Designing a minibinder against a DUF488 domain-containing protein

The target is a DUF488 domain-containing protein, or possibly one domain of it. Its binding site is made mostly of loops that mix charged, polar and aromatic side chains.

Target sequence: MLTLFTNRFQAFQCPQGVPVRITLGAPRFKLPYSLTHSVRELAPRRDYLSQPEPEFTTAYRADLDQLGPERIAARLRQITQAEGDHRLVLLCFEDLAKPGLWCHRRVFAAWWKDVTGDEVRELSPMDQQGTLI

Starting 90-residue minibinder: QRRLSEAEAAAEAFLEVIREFEEEEPEEYLAAKSLQRIRERYGELDEELLRAIFRGLRARGYGRPIRRVIEFLEAEGEAPELIEALRELQ

The two are predicted to dock like this:
């Protein structure tokens, strides 16, 4: 079983599930939780990281298509098995509550829904106050 | 020659991103997102635009972001002649 959420590094709280980094680099700021898992395959590649949103989105989705949902799910299930928790929270930097911001984690969520039918919910500040996920 | 008002506006757009992420982001990611915003507004990163941005950043005391942007462009495979020209502004 695999349940996926997204959030930003600064907003993640341990009751939400297992934190999983999907960025090329780790955050430089101190985290109040252990961040030991990363899935580099879900991080955008450097060669399109600075491209405008349409070009970025096209290239990032092409990378995801090449991997395919079955390989991605298999990689993510290794983490759920190692942690004994089927809820994974995919993390990157942007605060999507701010108007006009976007992030590859949103593109991943849309792609995952397109190819598997499964929702990937962005966690909100309300979800962070101890509500069950 | 790029117009001075356009060059100053580009430098401010670059600084908007730096201010948003300065304490919270990896420096390479910050450089990439700053370049992304410039590309979204101006389309092409020609030498004249980049020089104007770098001069504006240097005048405001942001030398470290200049270095990171140059490093990022070099890693992307940007032309060595452009990289060399930009290093003159550090």
């Amino acid at each position: 079983m695999l349940t996926l959420f997204t959030n930003r590094f600064q907003a993640f709280q341990c009751p939400q599930g297992v934190p999983v980094r999907i960025t090329l680099g780790a955050p430089r700021f101190k985290l109040p939780y252990s961040l030991t898992h990363s899935v580099r395959e879900l991080a955008p590649r450097r060669d399109y990281l600075s491209q405008p949103e349409p070009e970025f989105t096209t290239a990032y989705r092409a990378d995801l298509d090449q991997l395919g949902p079955e390989r991605i799910a298999a990689r993510l299930r290794q983490i759920t098995q190692a942690e004994g928790d089927h809820r994974l929270v995919l993390l990157c930097f942007e605060d999507l509550a701010k108007p006009g911001l976007w992030c590859h984690r949103r593109v991943f969520a849309a792609w995952w829904k397109d190819v598997t039918g499964d929702e990937v919910r962005e966690l909100s500040p309300m979800d962070q106050q101890g509500t069950l996920i | 020659q790029r117009r001075l008002s356009e060059a100053e506006a580009a430098a401010e757009a670059f600084l908007e991103v730096i201010r948003e992420f300065e304490e919270e982001e990896p420096e390479e990611y910050l450089a990439a997102k700053s370049l992304q915003r410039i590309r979204e507004r101006y389309g092409e990163l020609d030498e004249e635009l980049l020089r104007a941005i770098f001069r504006g950043l240097r005048a405001r005391g942001y030398g470290r972001p200049i270095r990171r942007v140059i490093e990022f462009l070099e890693a992307e495979g940007e032309a060595p002649e452009l990289i060399e020209a930009l290093r003159e502004l550090q």

At the start, binder helix 2 lies along target residues Leu49 to Glu53 and reaches target Phe93, Glu94 and Trp102. Binder helices 1 and 4 and the loop after helix 1 make the flanking contacts. All structures and binding effects here are computed, so experiments might show something different. Each trial makes substitutions in the binder and is compared with the parent sequence, the best design up to that point.

1. What does Glu25→Met do at a loop position that only grazes target Arg28? It is predicted to strengthen binding and enters the parent sequence. Met25 rests against target Phe93 and Glu94, although binder Glu27 loses its salt bridge to target Arg28. A flexible nonpolar chain probably suits this aromatic and acidic patch better than a carboxylate does.

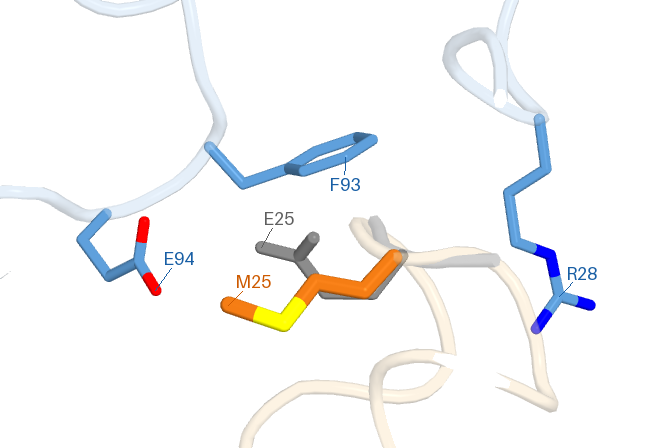
Glu25→Met with target Arg28, Phe93 and Glu94, showing the old side chain in gray, the new one in orange and target residues in blue. In every panel, a dashed line is a polar contact in that particular model; only those that persist from model to model count as bonds in the text.

2. Binder Phe21 in helix 1 touches target Leu101, and binder Phe72 in helix 4 touches target Leu49. What follows from Phe21→Tyr + Phe72→Gln? Predicted affinity increases, and both substitutions are kept. Tyr21 reaches target Lys98 as well as Leu101, while Gln72 hydrogen-bonds to the side chain and backbone of target Arg46 and meets target Ser50. Either set of contacts could account for the gain.

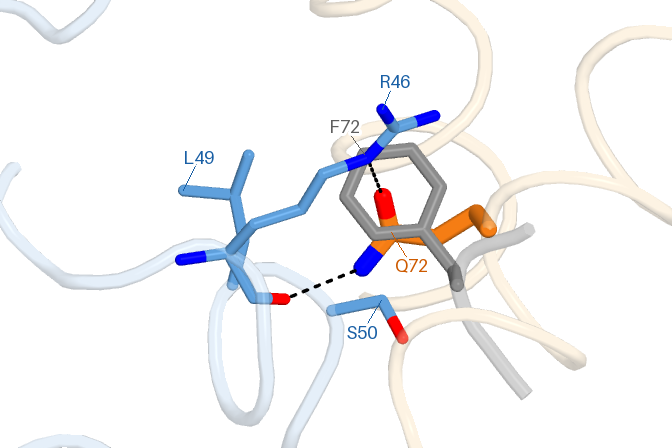
Phe72→Gln with target Arg46, Leu49 and Ser50.

3. How does Tyr21→Ile fare, replacing a ring that lies against target Lys98 and Leu101? Binding is predicted to weaken, so tyrosine stays. Ile21 makes no lasting target contact, suggesting that a short, branched side chain cannot span the gap.

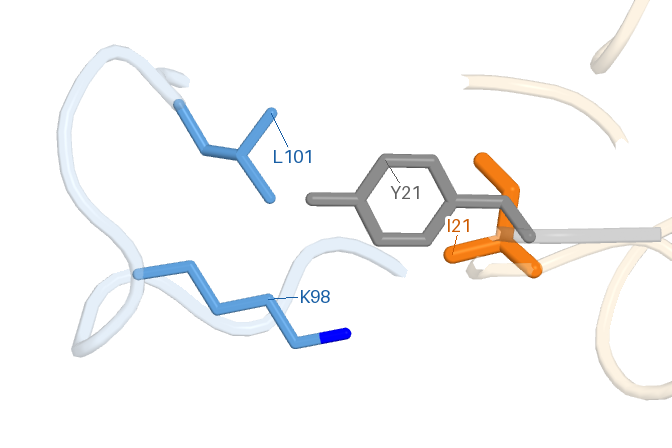
Tyr21→Ile beside target Lys98 and Leu101.

4. Neither binder Leu49 in helix 3 nor binder Arg64 in helix 4 consistently touches the target. What does Leu49→Ile + Arg64→Ala do? Predicted affinity decreases, and the pair is dropped. The new residues also stay clear of the target, so the contacts do not explain the result.

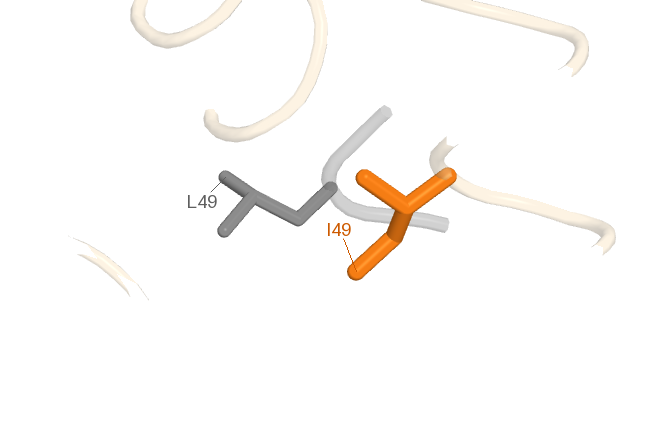
Binder Leu49→Ile, with no target residue near enough to draw.

5. In helix 1, Glu20 forms a salt bridge with target Lys98, and Tyr21 touches target Lys98 and Leu101. What happens with Glu20→Tyr + Tyr21→Asp? The pair is predicted to weaken binding, and the parent sequence stands. Tyr20 leans on target Lys98, but Asp21 has no stable partner. Moving the ring along the helix apparently fails to make up for the lost charge pair and packing.

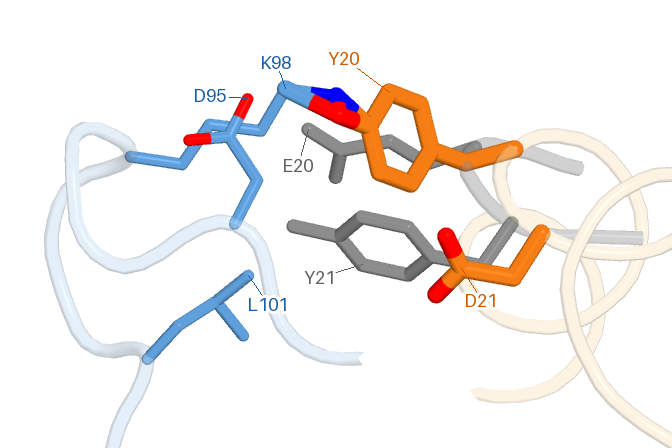
Glu20→Tyr + Tyr21→Asp with target Asp95, Lys98 and Leu101.

6. In helix 2, Tyr29 sits against target Leu49, Phe93 and Glu94 and hydrogen-bonds to that glutamate, while Ala32 touches target Leu49. What comes of Tyr29→Phe + Ala32→His? Predicted affinity decreases sharply, and neither is kept. Phe29 touches only target Thr23 and Phe93. His32 meets target Leu49 and Ser50, hydrogen-bonding to the leucine's backbone. The missing hydroxyl, the added bulk at position 32, or both may be responsible.

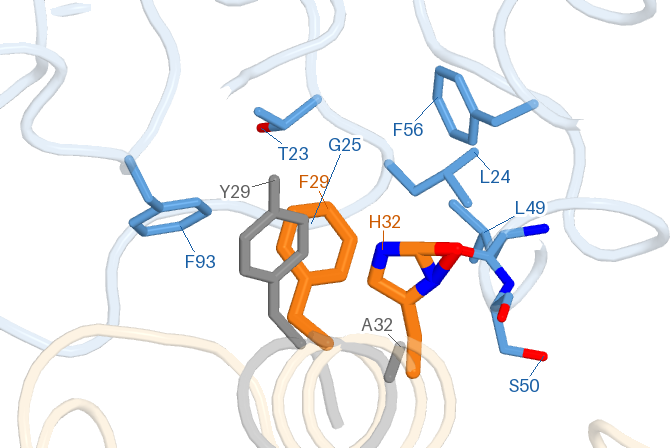
Tyr29→Phe + Ala32→His with target residues including Thr23, Leu49, Ser50 and Phe93.

7. Does Glu23→Asp matter at a loop position with no regular target partner? Predicted affinity is essentially unchanged, and the parent sequence keeps glutamate. Asp23 merely brushes target Phe29, as seems reasonable for a substitution that preserves charge at the edge of the interface.

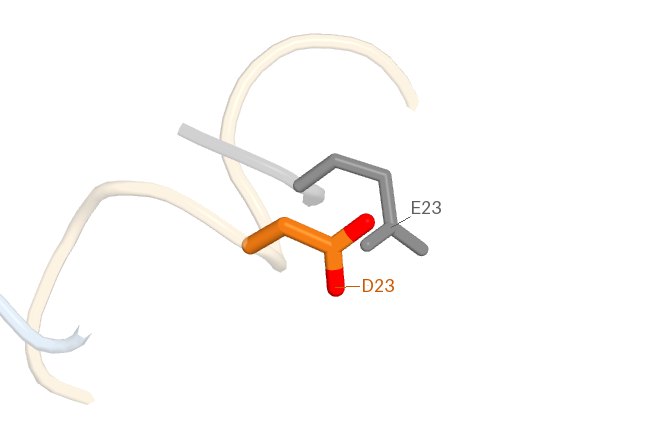
Glu23→Asp, with no target residue close enough to show.

8. In helix 2, Lys33 forms a salt bridge with target Glu94 and hydrogen-bonds to the backbone of target Trp102. Binder Gln36 touches target Ser50 and Trp102 and bonds to the backbone of target Gln51. What is the effect of Lys33→His + Gln36→His? Binding is predicted to weaken greatly, so both are discarded. His33 hydrogen-bonds to target Glu94 and His36 to target Trp102, but the salt bridge disappears and binder Glu40 loses hold of target Pro52 and Glu53. Stiff, mostly neutral rings probably cannot reproduce the original polar network.

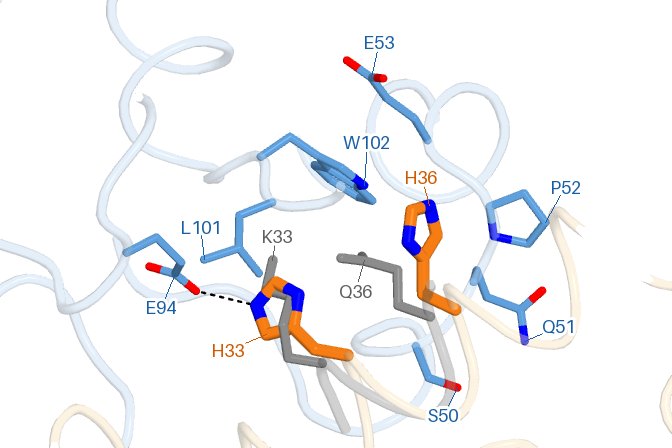
Lys33→His + Gln36→His with target residues including Pro52, Glu94 and Trp102.

9. In the parent sequence, Met25 now only skims target Phe93 and Glu94, while Tyr29 engages both, along with target Leu49. How does Met25→Tyr + Tyr29→Arg turn out? A large decrease in predicted affinity rules it out. Tyr25 contacts target Phe93, and Arg29 forms a salt bridge with target Glu94. That charge pair seems a poor replacement for the ring's packing, though position 25 may share the blame.

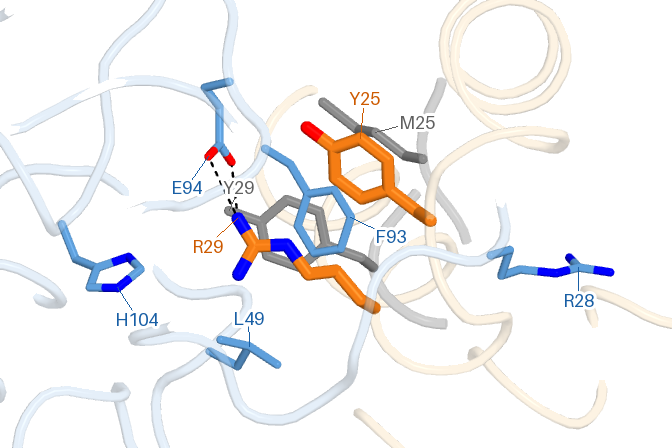
Met25→Tyr + Tyr29→Arg with target residues including Leu49, Phe93 and Glu94.

10. Binder Arg39 in helix 2 hydrogen-bonds to the backbone and side chain of target Ser50 and lies against target Pro52. What does Arg39→Asn do? It is predicted to weaken binding and is set aside. Asn39 retains the backbone bond and the proline contact but misses the serine hydroxyl, so arginine's reach probably matters, and perhaps its charge.

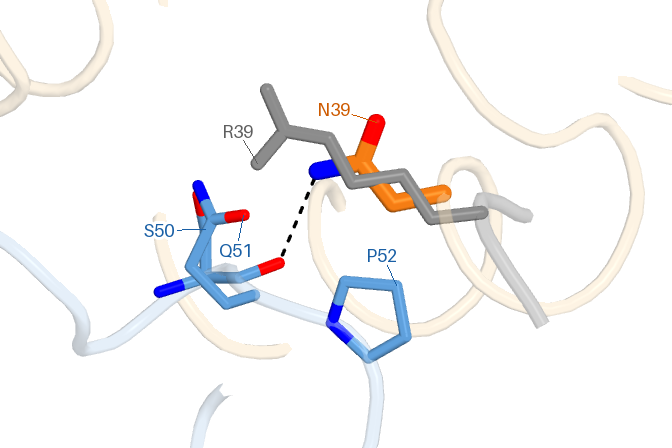
Arg39→Asn beside target Ser50, Gln51 and Pro52.

11. Binder Lys33 pairs with target Glu94. Farther along helix 2, Glu40 touches target Pro52 and hydrogen-bonds to target Trp102 and the backbone of target Glu53, whose like charge is close by. What about Lys33→His + Glu40→Ile? Predicted affinity decreases steeply, leaving the parent sequence in place. His33 hydrogen-bonds to target Glu94, binder Tyr29 loses that partner, and Ile40 keeps only the proline contact. Any relief from repulsion appears outweighed by lost polar interactions.

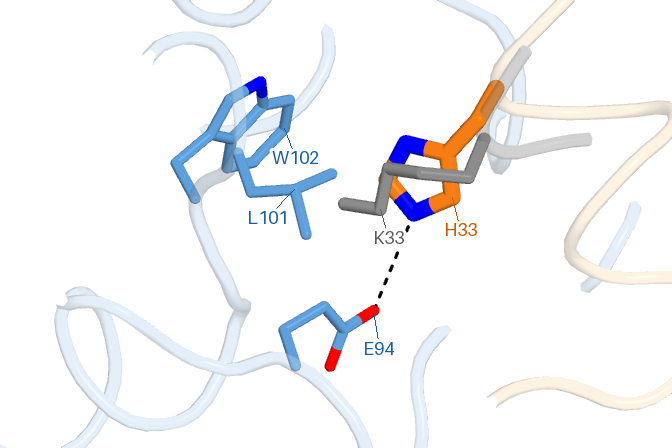
Lys33→His with target Glu94, Leu101 and Trp102.

12. What results from Glu20→Phe + Ala75→Ser, where Glu20 pairs with target Lys98 and Ala75 in helix 4 rests on target Arg46? Binding is predicted to weaken, and neither is adopted. Phe20 touches the lysine without a salt bridge, and Ser75 only grazes target Arg46 and Asp47. Lost charge pairing or looser packing could explain the decline.

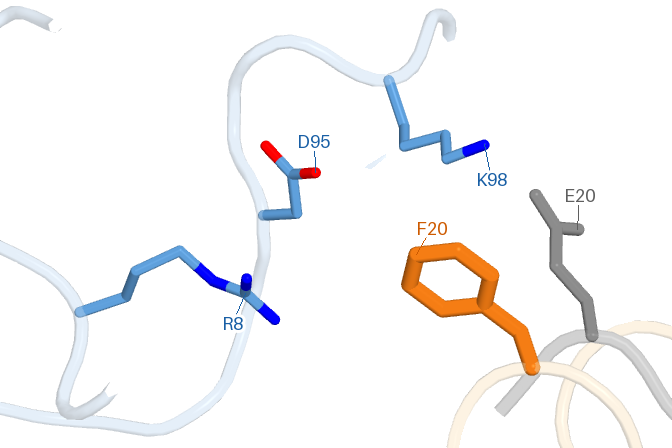
Glu20→Phe with target Arg8, Asp95 and Lys98.

13. Binder loop residue Pro26 touches target Arg28 and Phe93, while Glu76 in helix 4 touches target Asp47 and hydrogen-bonds to target Ser50 and Gln51. How does Pro26→Asp + Glu76→Gln compare? Predicted affinity decreases, so the pair is dropped. Asp26 meets target Gly25 instead. Gln76 still bonds to the serine's side chain but loses its backbone and target Gln51, and binder Gln72 stops bonding to target Arg46. Both the altered loop packing and the thinner polar network may contribute.

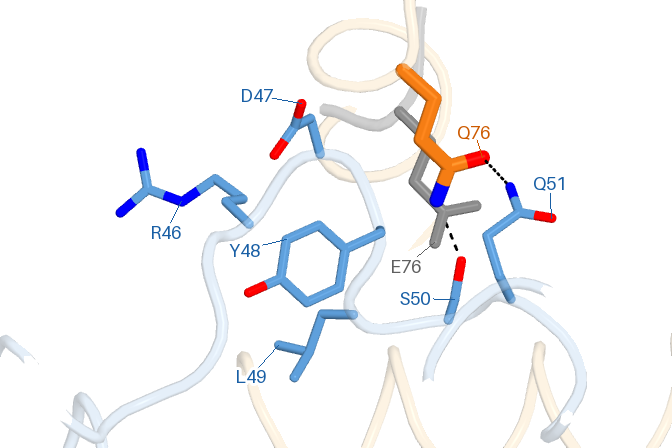
Glu76→Gln with target residues Arg46 through Gln51.

14. What does Gly63→Pro + Pro65→Tyr do at helix 4 positions that make no persistent target contact? It is predicted to strengthen binding, and both substitutions join the parent sequence. Neither new residue engages the target, but binder Glu71 gains a salt bridge to target Arg46, and binder Arg39 and Glu76 reach target Gln51 and Tyr48, respectively. Relocating the proline may adjust how the helix sits.

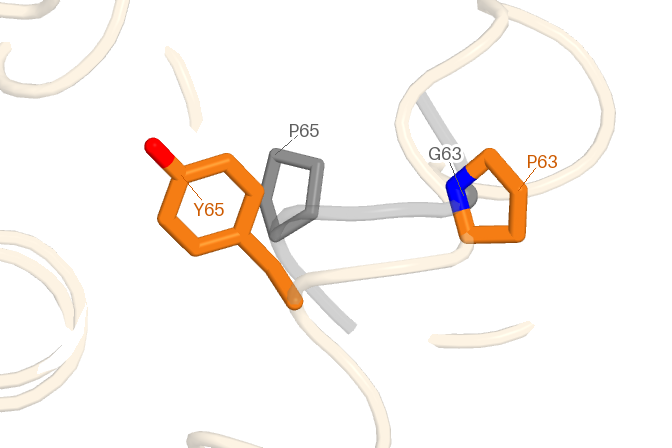
Gly63→Pro + Pro65→Tyr, with no target residue near enough to draw.

15. Binder Glu27 in helix 2 and Gly56 in helix 3 have no stable target partners. What follows from Glu27→Asp + Gly56→Arg? Predicted affinity increases, and both are carried forward. Asp27 just brushes target Arg28, Arg56 stays off the interface, and the newly gained packing against target Gln51 and Tyr48 disappears. The contacts leave this gain unexplained.

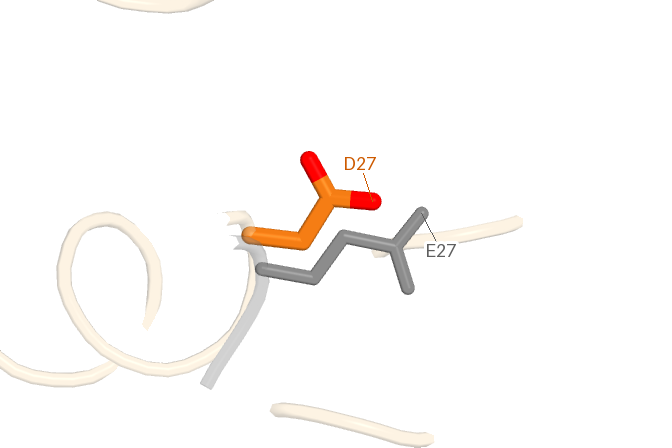
Glu27→Asp, with no target residue close enough to show.

16. Binder loop residue Glu24 forms a salt bridge with target Arg8, and binder Glu40 engages target Pro52, Glu53 and Trp102. How does Glu24→Met + Glu40→Asn fare? It is predicted to weaken binding substantially and is rejected. Met24 lies against target Gln10 and Phe29 and makes a backbone hydrogen bond with target Arg28. Asn40 keeps only the bond to the target Glu53 backbone. Losing either glutamate's interactions could be the cause.

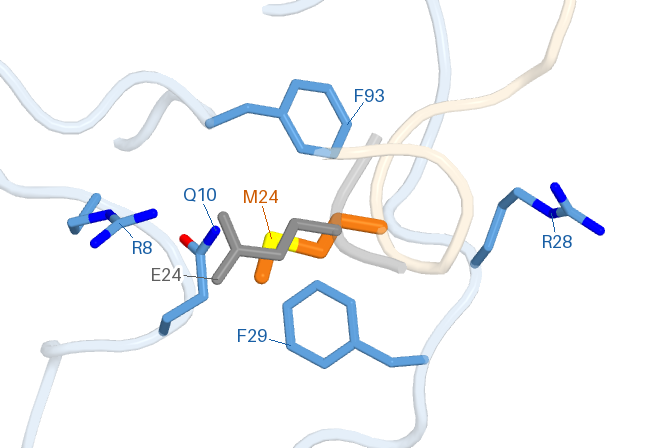
Glu24→Met with target residues including Arg8, Gln10, Arg28 and Phe29.

17. With binder Tyr21 against target Leu101 and binder Arg39 holding target Ser50 and Pro52, what does Tyr21→Trp + Arg39→Ser bring? Predicted affinity decreases, and the parent sequence is retained. Trp21 spreads across target Glu94, Asp95 and Leu101, but Ser39 scarcely reaches arginine's former partners. Shortening position 39 is a plausible cause, as in trial 10, and tryptophan's own effect remains unknown.

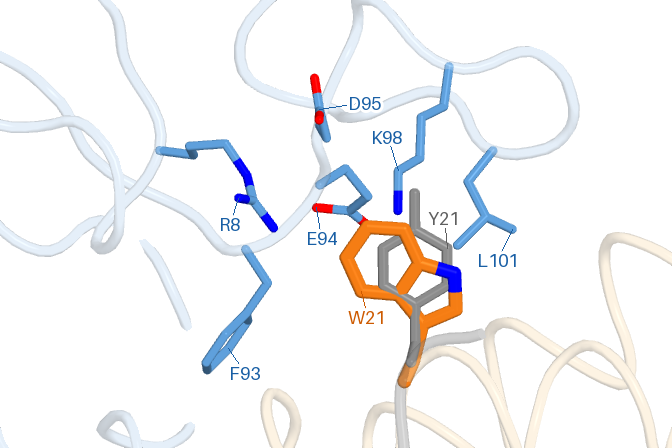
Tyr21→Trp with target residues including Glu94, Asp95 and Leu101.

18. Binder Gln36 now hydrogen-bonds to the backbone of target Leu49 and Gln51 and touches target Ser50 and Trp102. What happens with Gln36→Phe? Predicted affinity decreases markedly, so glutamine stays. Phe36 contacts target Ser50, Pro52, Glu53, Leu101 and Trp102, but the backbone bonds vanish, as does binder Glu40's bond to that tryptophan. Broader packing apparently cannot replace an amide that satisfies the target's backbone.

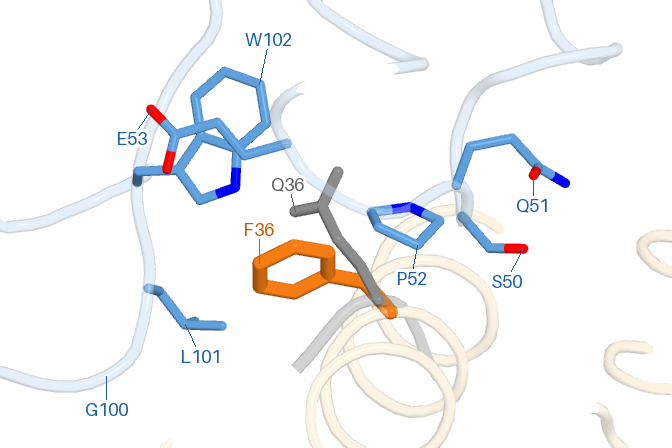
Gln36→Phe with target residues including Ser50, Gln51, Pro52 and Trp102.

19. What comes of Glu24→Trp + Arg39→Glu, where Glu24 pairs with target Arg8 and Arg39 bonds to target Ser50? Binding is predicted to weaken greatly, and neither is kept. Trp24 touches target Gln10 and bonds backbone to backbone with target Arg28, while Glu39 retains only contact with target Pro52. The lost salt bridge and serine hydrogen bonds are likely costs, though their shares cannot be separated.

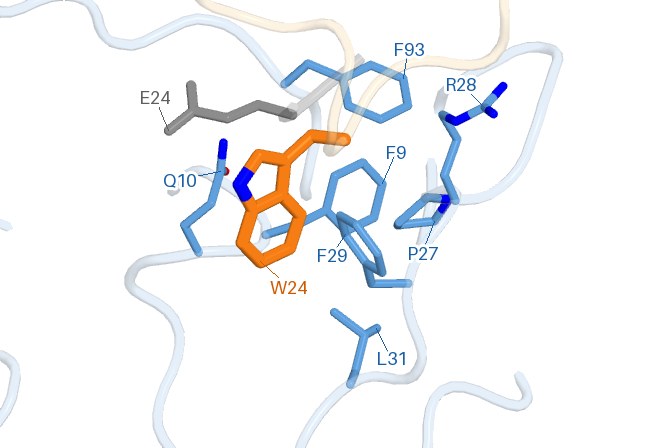
Glu24→Trp with target residues including Gln10, Arg28 and Phe29.

The best design overall comes from trial 15 and carries Phe21→Tyr + Glu25→Met + Glu27→Asp + Gly56→Arg + Gly63→Pro + Pro65→Tyr + Phe72→Gln. Its interface is modelled with confidence, and its predicted affinity is far higher than the starting design's.

Final sequence: QRRLSEAEAAAEAFLEVIREYEEEMPDEYLAAKSLQRIRERYGELDEELLRAIFRRLRARGYPRYIRRVIEQLEAEGEAPELIEALRELQ

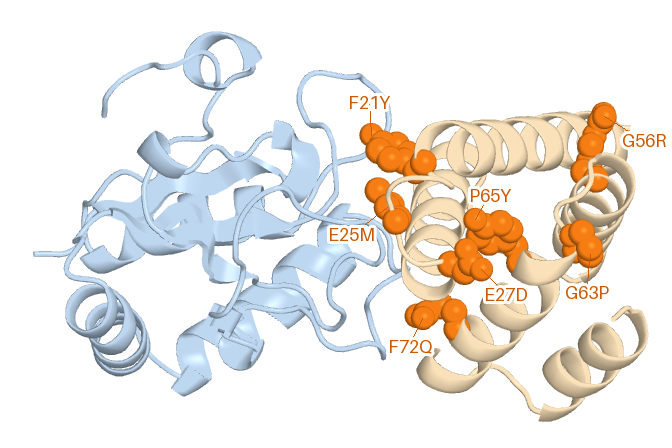
The final complex, with the target in pale blue, the binder in pale orange and side chains that differ from the start as orange spheres.

Against this target, the predictions favor a binder whose helix 2 supplies well-placed polar groups. The clearest evidence is for glutamine at 36, bonding to the target backbone, and a long arginine at 39, reaching target Ser50. Paired substitutions also support tyrosine at 29 and lysine at 33 around target Glu94, a small residue at 32, and glutamate at 40 beside target Trp102.

On the flanks, the predictions favor an aromatic ring at binder position 21 against target Leu101 and methionine at 25 against target Phe93. Less directly, they support glutamates at binder positions 20 and 24, facing target Lys98 and Arg8, and hydrogen bonding from binder Gln72 and Glu76 to the target loop spanning Arg46 to Gln51. They disfavor shortening side chains that must reach a partner and trading salt bridges or backbone hydrogen bonds for bulk. Positions away from the interface also deserve care, since substitutions there move predicted affinity in both directions.